# Mutating a minibinder against a PadR family regulator

The target was a PadR family transcriptional regulator from an unclassified Phenylobacterium, possibly a single domain of it. The binding site comprised a helical surface and neighbouring loops.

Target sequence: MGRLLEHGDLRFVILALLKDKPGHGYELIRALEERTGGAYRPSPGVIYPTLSLLEDEGFVRQTGAEGGRKAYEVTEAGSEALEKNRPAVDAVFGRLDEAARSSPRSSPRVERAMQNLGVALRLRLQGERPSDEQIDVIAAALDEAAAKIERV

Starting 74-residue minibinder: SEEERAEIRALRALIRYFDLKAENGGFVTEDDLEEFGLNDAEWELFDEFLEDAYDGDPEEYRRQAKRRLRELLR

A model of the two together, with the target as the first chain:
Amino acid sequence: MGRLLEHGDLRFVILALLKDKPGHGYELIRALEERTGGAYRPSPGVIYPTLSLLEDEGFVRQTGAEGGRKAYEVTEAGSEALEKNRPAVDAVFGRLDEAARSSPRSSPRVERAMQNLGVALRLRLQGERPSDEQIDVIAAALDEAAAKIERV
Amino acid sequence: SEEERAEIRALRALIRYFDLKAENGGFVTEDDLEEFGLNDAEWELFDEFLEDAYDGDPEEYRRQAKRRLRELLR
Repeated sequence: MGRLLEHGDLRFVILALLKDKPGHGYELIRALEERTGGAYRPSPGVIYPTLSLLEDEGFVRQTGAEGGRKAYEVTEAGSEALEKNRPAVDAVFGRLDEAARSSPRSSPRVERAMQNLGVALRLRLQGERPSDEQIDVIAAALDEAAAKIERV
Repeated sequence: SEEERAEIRALRALIRYFDLKAENGGFVTEDDLEEFGLNDAEWELFDEFLEDAYDGDPEEYRRQAKRRLRELLR
């Protein structure tokens, strides 16, 4: 599976998101998932060390603990780094916006089909734990759909 | 127990994660994480441990994880 962002790209995205709104690492994960229509949800294992590196470089700082978790904001140096690299920042957000536009969530017909699938699964699995045989049938159907989609 | 086995795998992954981060000069990629091979329950524990580590002192948390792993393996 390909990756939407390289590590250097992620640095710019984090700085830009924090400049817009200071926040926690988990809020950054959520914002990226939402912005890309689900195409990219970074792991905590990628986000947190990137925040730590940005902090070491003086581009972000902690704003205190809200709800027991560290929150971050961009420093003046971080804002200057964003402006100095504006073309690269704009290019990265262009790729994120393209991923959102290409997302299955961006098509009403595909979204409705996904909702219909969700309902079918809940109705089938409601009430009792599924047997191994039922799981196999469901898994095979999903695998077949994925294979067909890949050939579109 | 299954819970202890999941904790052992998540702790091993966390220790490997910090070793890998040090080797990479302070970062870890999604490709790196994919190679850990954890199941959903183990990923949940790993992410929880990682968030706890970064809310405090990651190096101290890494030492605590090694001690906990030794306890579980006795």

All structures and binding effects here were model predictions, so experiments might show otherwise.

Initially, the binder's Tyr17 hydrogen-bonded to the backbone of target Gly45, while its Lys21, Asp47 and Tyr54 lay against target Pro49, Pro44 and Tyr48, respectively. Each design was compared with the baseline, the best design up to that point. Residues belong to the binder unless marked as the target's.

## Histidine in place of Glu30

Note on histidine at position 30: predicted binding went down sharply. Glu30, on helix 2, had hydrogen-bonded to the backbone and side chain of target Ser43 and touched target Val46. The mutant could not be placed reliably, perhaps because an imidazole ring substituted poorly for a carboxylate.

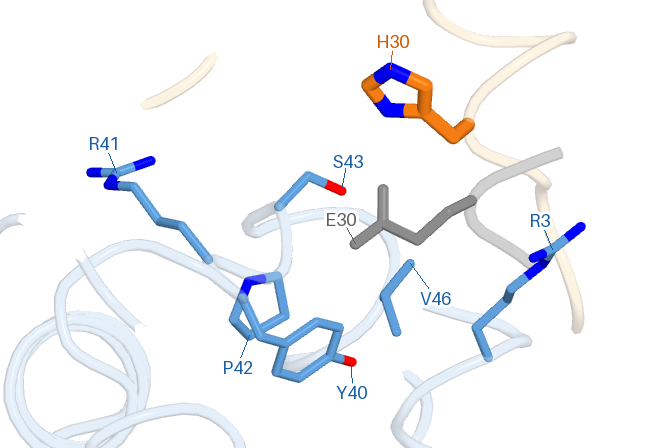
Histidine (orange) in place of Glu30 (gray), with target residues including Tyr40, Ser43 and Val46 in blue. These views use one predicted model apiece and draw its polar contacts as dashes; a bond that most other predictions lack is treated as absent in the text.

## Isoleucine in place of Glu30, glutamate of Asp52, glutamine of Asp55

Carrying these three mutations, the binder was predicted to be severely impaired relative to the baseline. Isoleucine could not supply Glu30's side-chain hydrogen bonds. Asp55 had touched target Arg69 and bonded to the backbone of target Lys70, whereas Asp52 had no lasting contact. The resulting complex was uncertain and the effects inseparable.

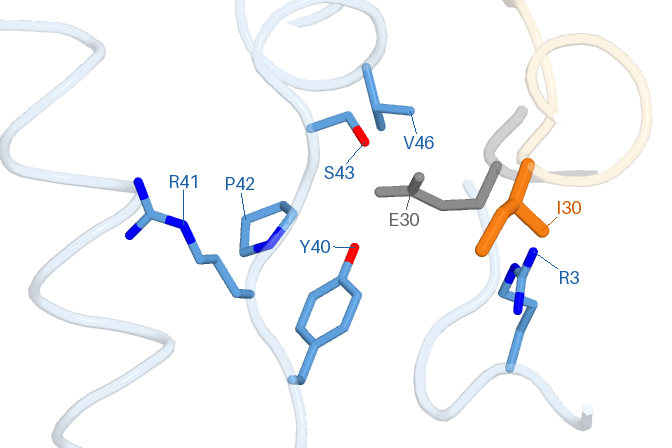
Isoleucine in place of Glu30, overlaid on the earlier pose, with target Ser43 and Val46.

## Aspartate in place of Leu33, glutamate of Asp55

Once both mutations were made, binding was expected to decrease greatly, and no dependable arrangement emerged. Leu33 had covered target Gly45, where burying a charge would plausibly be costly, although lengthening Asp55 may also have mattered.

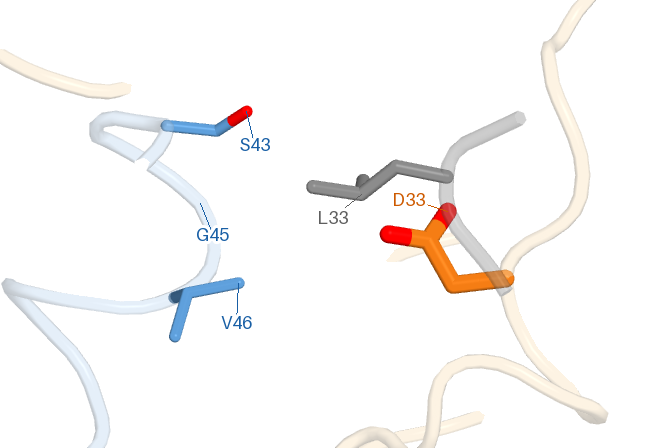
Aspartate in place of Leu33, overlaid on the earlier pose, with target Ser43, Gly45 and Val46.

## Leucine in place of Phe27, tyrosine of Asp55

Change: leucine at 27 and tyrosine at 55. Predicted effect on the binder's hold: looser. The design lost the ring that had rested on target His7 and the negative charge beside target Arg69 and Lys70. Either could have contributed, but its placement was too uncertain to tell.

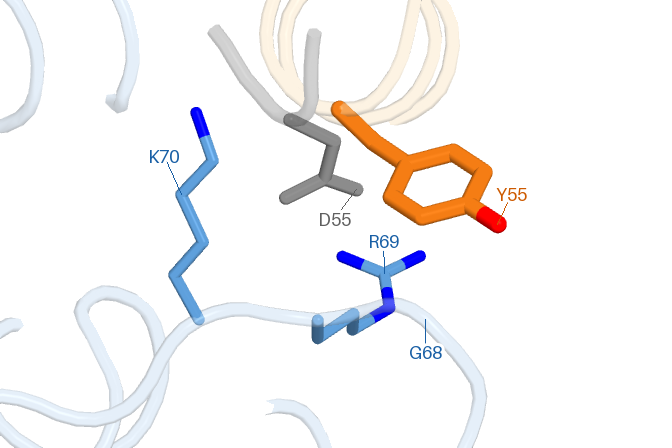
Tyrosine in place of Asp55, with target Gly68, Arg69 and Lys70.

## Aspartate in place of Glu30, lysine of Glu34

If tested, this pair was expected to come out far behind the baseline. Aspartate shortened the acid that reached target Ser43, and lysine put a positive charge where Glu34 had grazed target Arg3. Repulsion was plausible, but there was no trustworthy complex to confirm it.

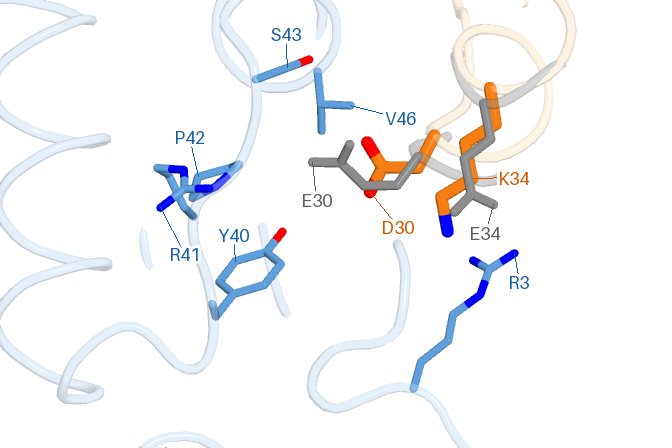
Aspartate in place of Glu30 and lysine in place of Glu34, with target Arg3, Tyr40 and Ser43.

## Aspartate in place of Gly25, glutamine of Glu30, glutamate of Asp52

Note on this triple mutation: computed binding fell steeply, leaving the binder's position unresolved. Gly25, in a loop, had brushed target Leu53, an unfavourable neighbour for an acid. Glutamine kept Glu30's reach toward target Ser43 but removed its charge. Neither explanation was isolated.

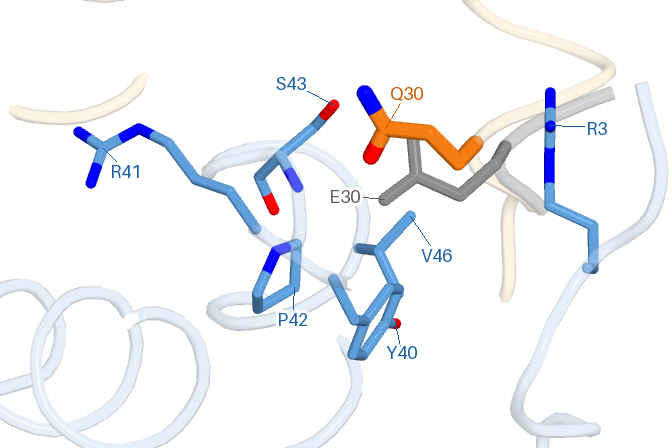
Glutamine in place of Glu30, overlaid on the earlier pose, with target Ser43 and Val46.

## Phenylalanine in place of Leu33

Carrying phenylalanine alone, the binder was greatly impaired in modelled binding and had no convincing placement. Leucine had fitted against target Gly45. A larger, rigid ring may have crowded that close approach to the target's backbone.

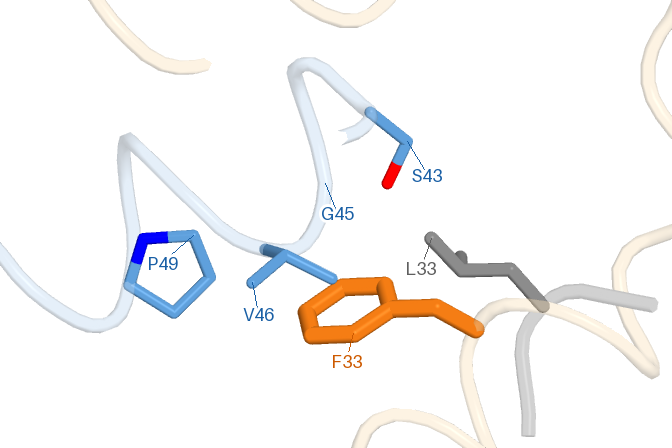
Phenylalanine in place of Leu33, with target Gly45, Val46 and Pro49.

## Aspartate in place of Glu51, methionine of Gly56

With these mutations, binding was expected to drop far below the baseline. Glu51 had lain against target Tyr48 and formed a salt bridge with target Arg69, while Gly56 had skimmed target Lys70. Shorter reach or added bulk could have been responsible, though the new geometry remained unclear.

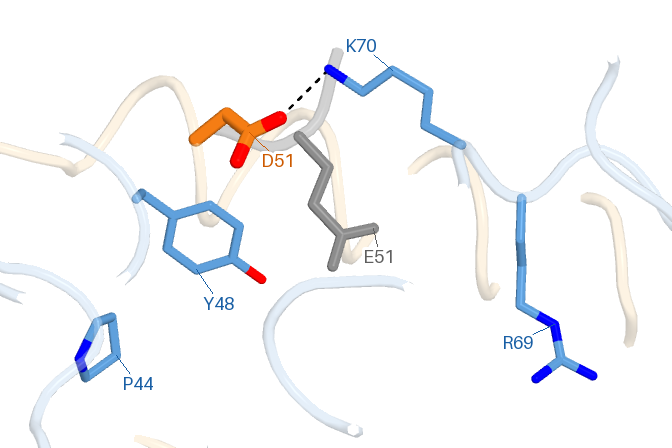
Aspartate in place of Glu51, with target Pro44, Tyr48 and Arg69.

## Arginine in place of Trp43

Change: arginine at 43. Predicted hold on the target: tighter. Trp43, on helix 3, had made no persistent contact, and arginine only grazed target Ser43. Elsewhere, Glu51 gained a hydrogen bond to target Tyr48, Glu30 lost its bond to the side chain of target Ser43, and Leu33 lost its packing against target Gly45. The benefit may therefore have been indirect. This design became the baseline.

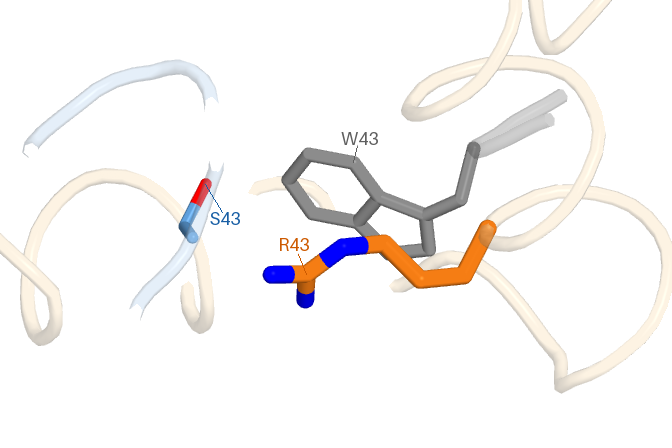
Arginine in place of Trp43, with target Ser43.

## Valine in place of Phe27, methionine of Asp47, isoleucine of Glu51

If tested, this design was predicted to trail the new baseline. Positions 47 and 51 still met target Pro44, but isoleucine lost Glu51's packing and hydrogen bond with target Tyr48, a likely cost. Valine also lost Phe27's faint contact with target Pro49. A new salt bridge from Glu44 to target Arg41 apparently did not compensate.

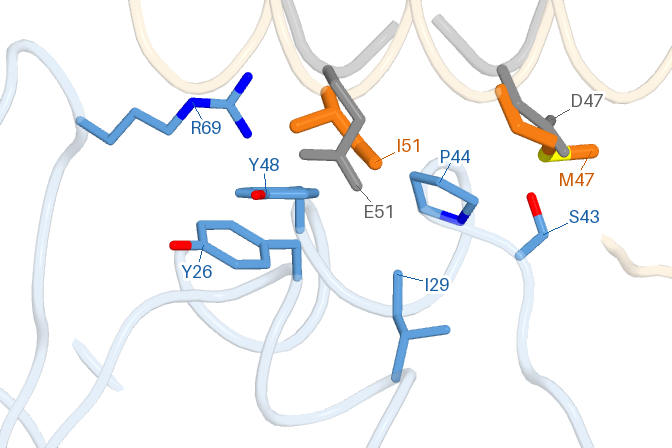
Isoleucine in place of Glu51 and methionine in place of Asp47, with target Pro44 and Tyr48.

## Glutamate in place of Asp31 and Asp52, histidine of Leu50

Note on these three mutations: predicted binding went far down, with no reliable complex. Asp31 had formed a salt bridge with target Arg3, and Leu50 had rested on target Pro44. A longer acid might have disturbed the first contact, or polar histidine the second.

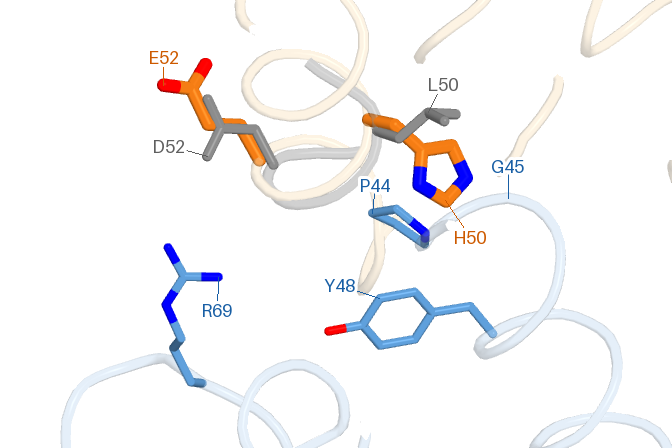
Histidine in place of Leu50 and glutamate in place of Asp52, overlaid on the earlier pose, with target Pro44, Gly45 and Tyr48.

## Methionine in place of Glu2, isoleucine of Leu33, serine of Asp55

Carrying this set, the binder was improved in predicted binding. Position 2 made no steady contact either way, and isoleucine, like leucine, lightly touched target Ser43 and Val46. Serine exchanged packing against target Arg69 for glancing contacts with it and target Gly68. These contacts did not explain the gain. All three mutations were carried forward.

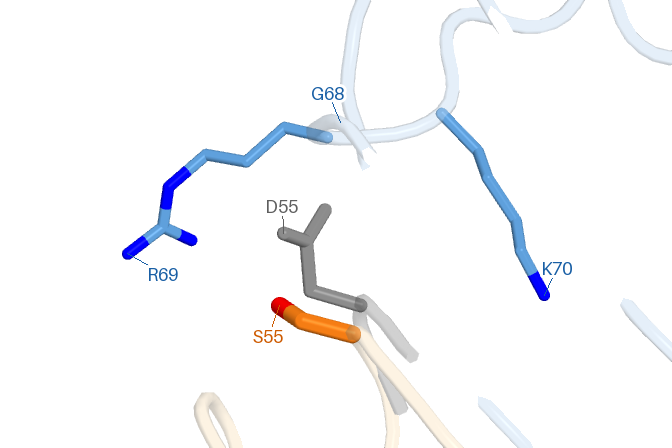
Serine in place of Asp55, with target Gly68, Arg69 and Lys70.

## Aspartate in place of Glu30, valine of Leu50

Once both side chains were shortened, binding was expected to decrease. Asp30 kept the backbone bond to target Ser43 and added one to its side chain, but lost Glu30's packing against target Tyr40 and Val46. Val50 still met target Pro44, while Glu51 no longer did. These losses may have outweighed new contacts of Ile33 with target Gly45 and Tyr54 with target Ser52.

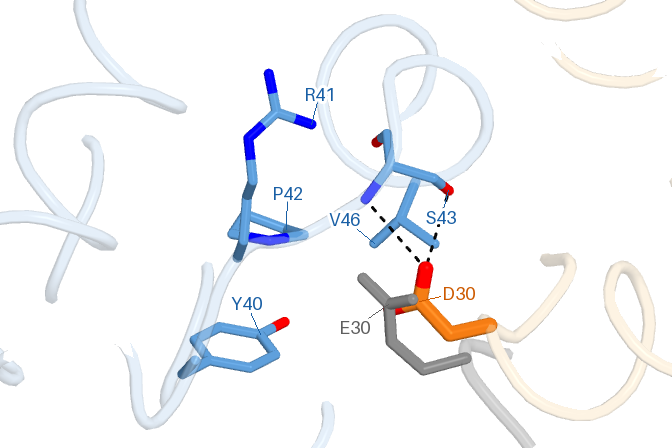
Aspartate in place of Glu30, with target Tyr40, Ser43 and Val46.

## Glycine in place of Ala13, aspartate of Glu30

Change: glycine at 13 and aspartate at 30. Predicted hold: about the same, so the baseline stood. Position 13 had no stable target contact before or after. Here Asp30 preserved Glu30's contacts and added a hydrogen bond to target Tyr40, while Asp47 gained one to target Ser43. The shorter acid thus seemed tolerable, casting suspicion on valine in the preceding design.

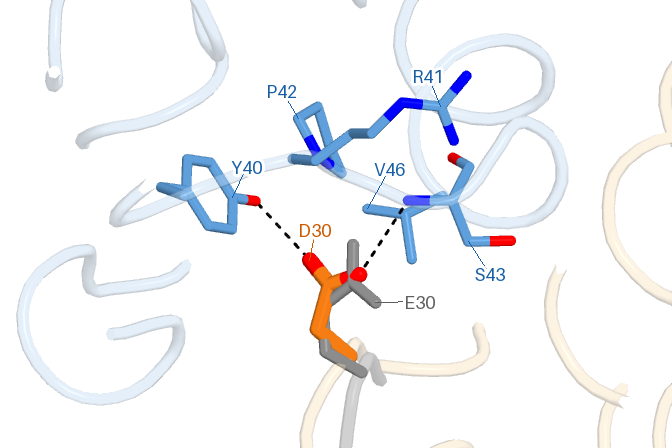
Aspartate in place of Glu30, with target Tyr40 through Ser43 and Val46.

## Tryptophan in place of Tyr17, aspartate of Glu30

If tested, this pair was expected to come out ahead of the baseline. Trp17, on helix 1, kept tyrosine's packing and backbone hydrogen bond at target Gly45 and also reached target Pro49, which Tyr54 released. Asp30 touched and hydrogen-bonded to target Tyr40, giving up target Ser43 and Val46. Ile33 and Leu50 settled against target Gly45, and Asp47 bonded to target Ser43.

The broader indole ring plausibly covered this glycine and proline surface better, although tryptophan was never tried alone. Both mutations were kept.

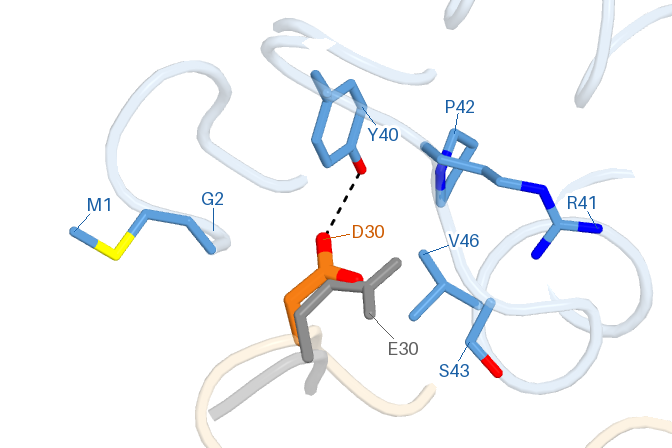
Aspartate in place of Glu30, with target residues including Met1, Tyr40 and Ser43.

## Phenylalanine in place of Asp40, alanine of Ser55

Note on this pair: predicted binding stayed roughly put. Neither residue at position 40 engaged the target steadily, and alanine brushed target Gly68 as serine had, suggesting that the hydroxyl mattered little. Neither mutation was kept.

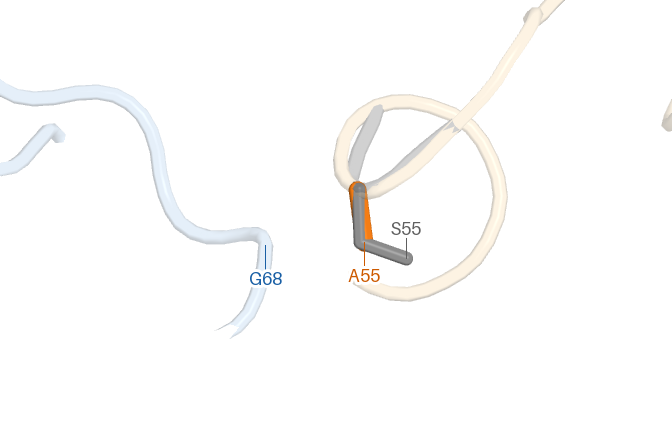
Alanine in place of Ser55, with the old binder overlaid on the new pose beside target Gly68.

## The final design

The best design carried Met2, Trp17, Asp30, Ile33, Arg43 and Ser55. It was predicted to bind far better than the start, with a confidently modelled interface.

Final sequence: SMEERAEIRALRALIRWFDLKAENGGFVTDDDIEEFGLNDAERELFDEFLEDAYSGDPEEYRRQAKRRLRELLR

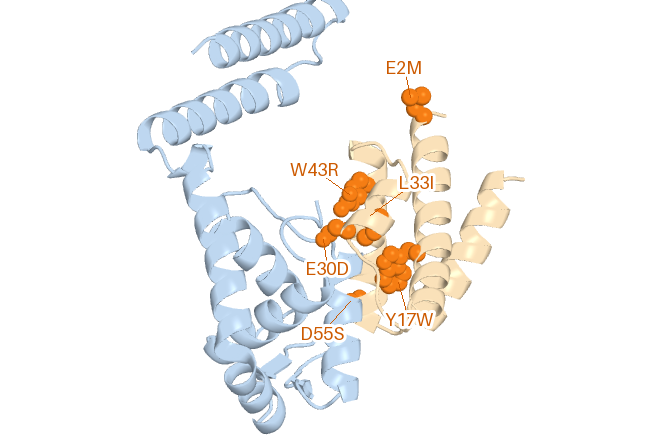
The final complex, with the target pale blue, the binder pale orange and side chains differing from the start as orange spheres.

## What the target wants from a binder

The predictions favoured close cover of target Pro44, Gly45 and Pro49. That meant a hydrogen-bonding aromatic at binder position 17 and aliphatic side chains at 33 and 50, supported by Lys21. Acids flanked this patch: Asp30 bonded to target Tyr40, Asp47 to target Ser43 and Glu51 to target Tyr48. Tyr54 also lay against target Tyr48, and Phe27 against target His7 and Leu53. At the edge, arginine was preferred to tryptophan at 43, and small residues sufficed at 55.

The clearest things to avoid were histidine at 30 and phenylalanine at 33. Less certainly, because they came with other mutations, the predictions also disfavoured other uncharged residues at 30, smaller side chains at 27, aspartate at 33, lysine at 34, histidine or valine at 50, and aspartate or isoleucine at 51.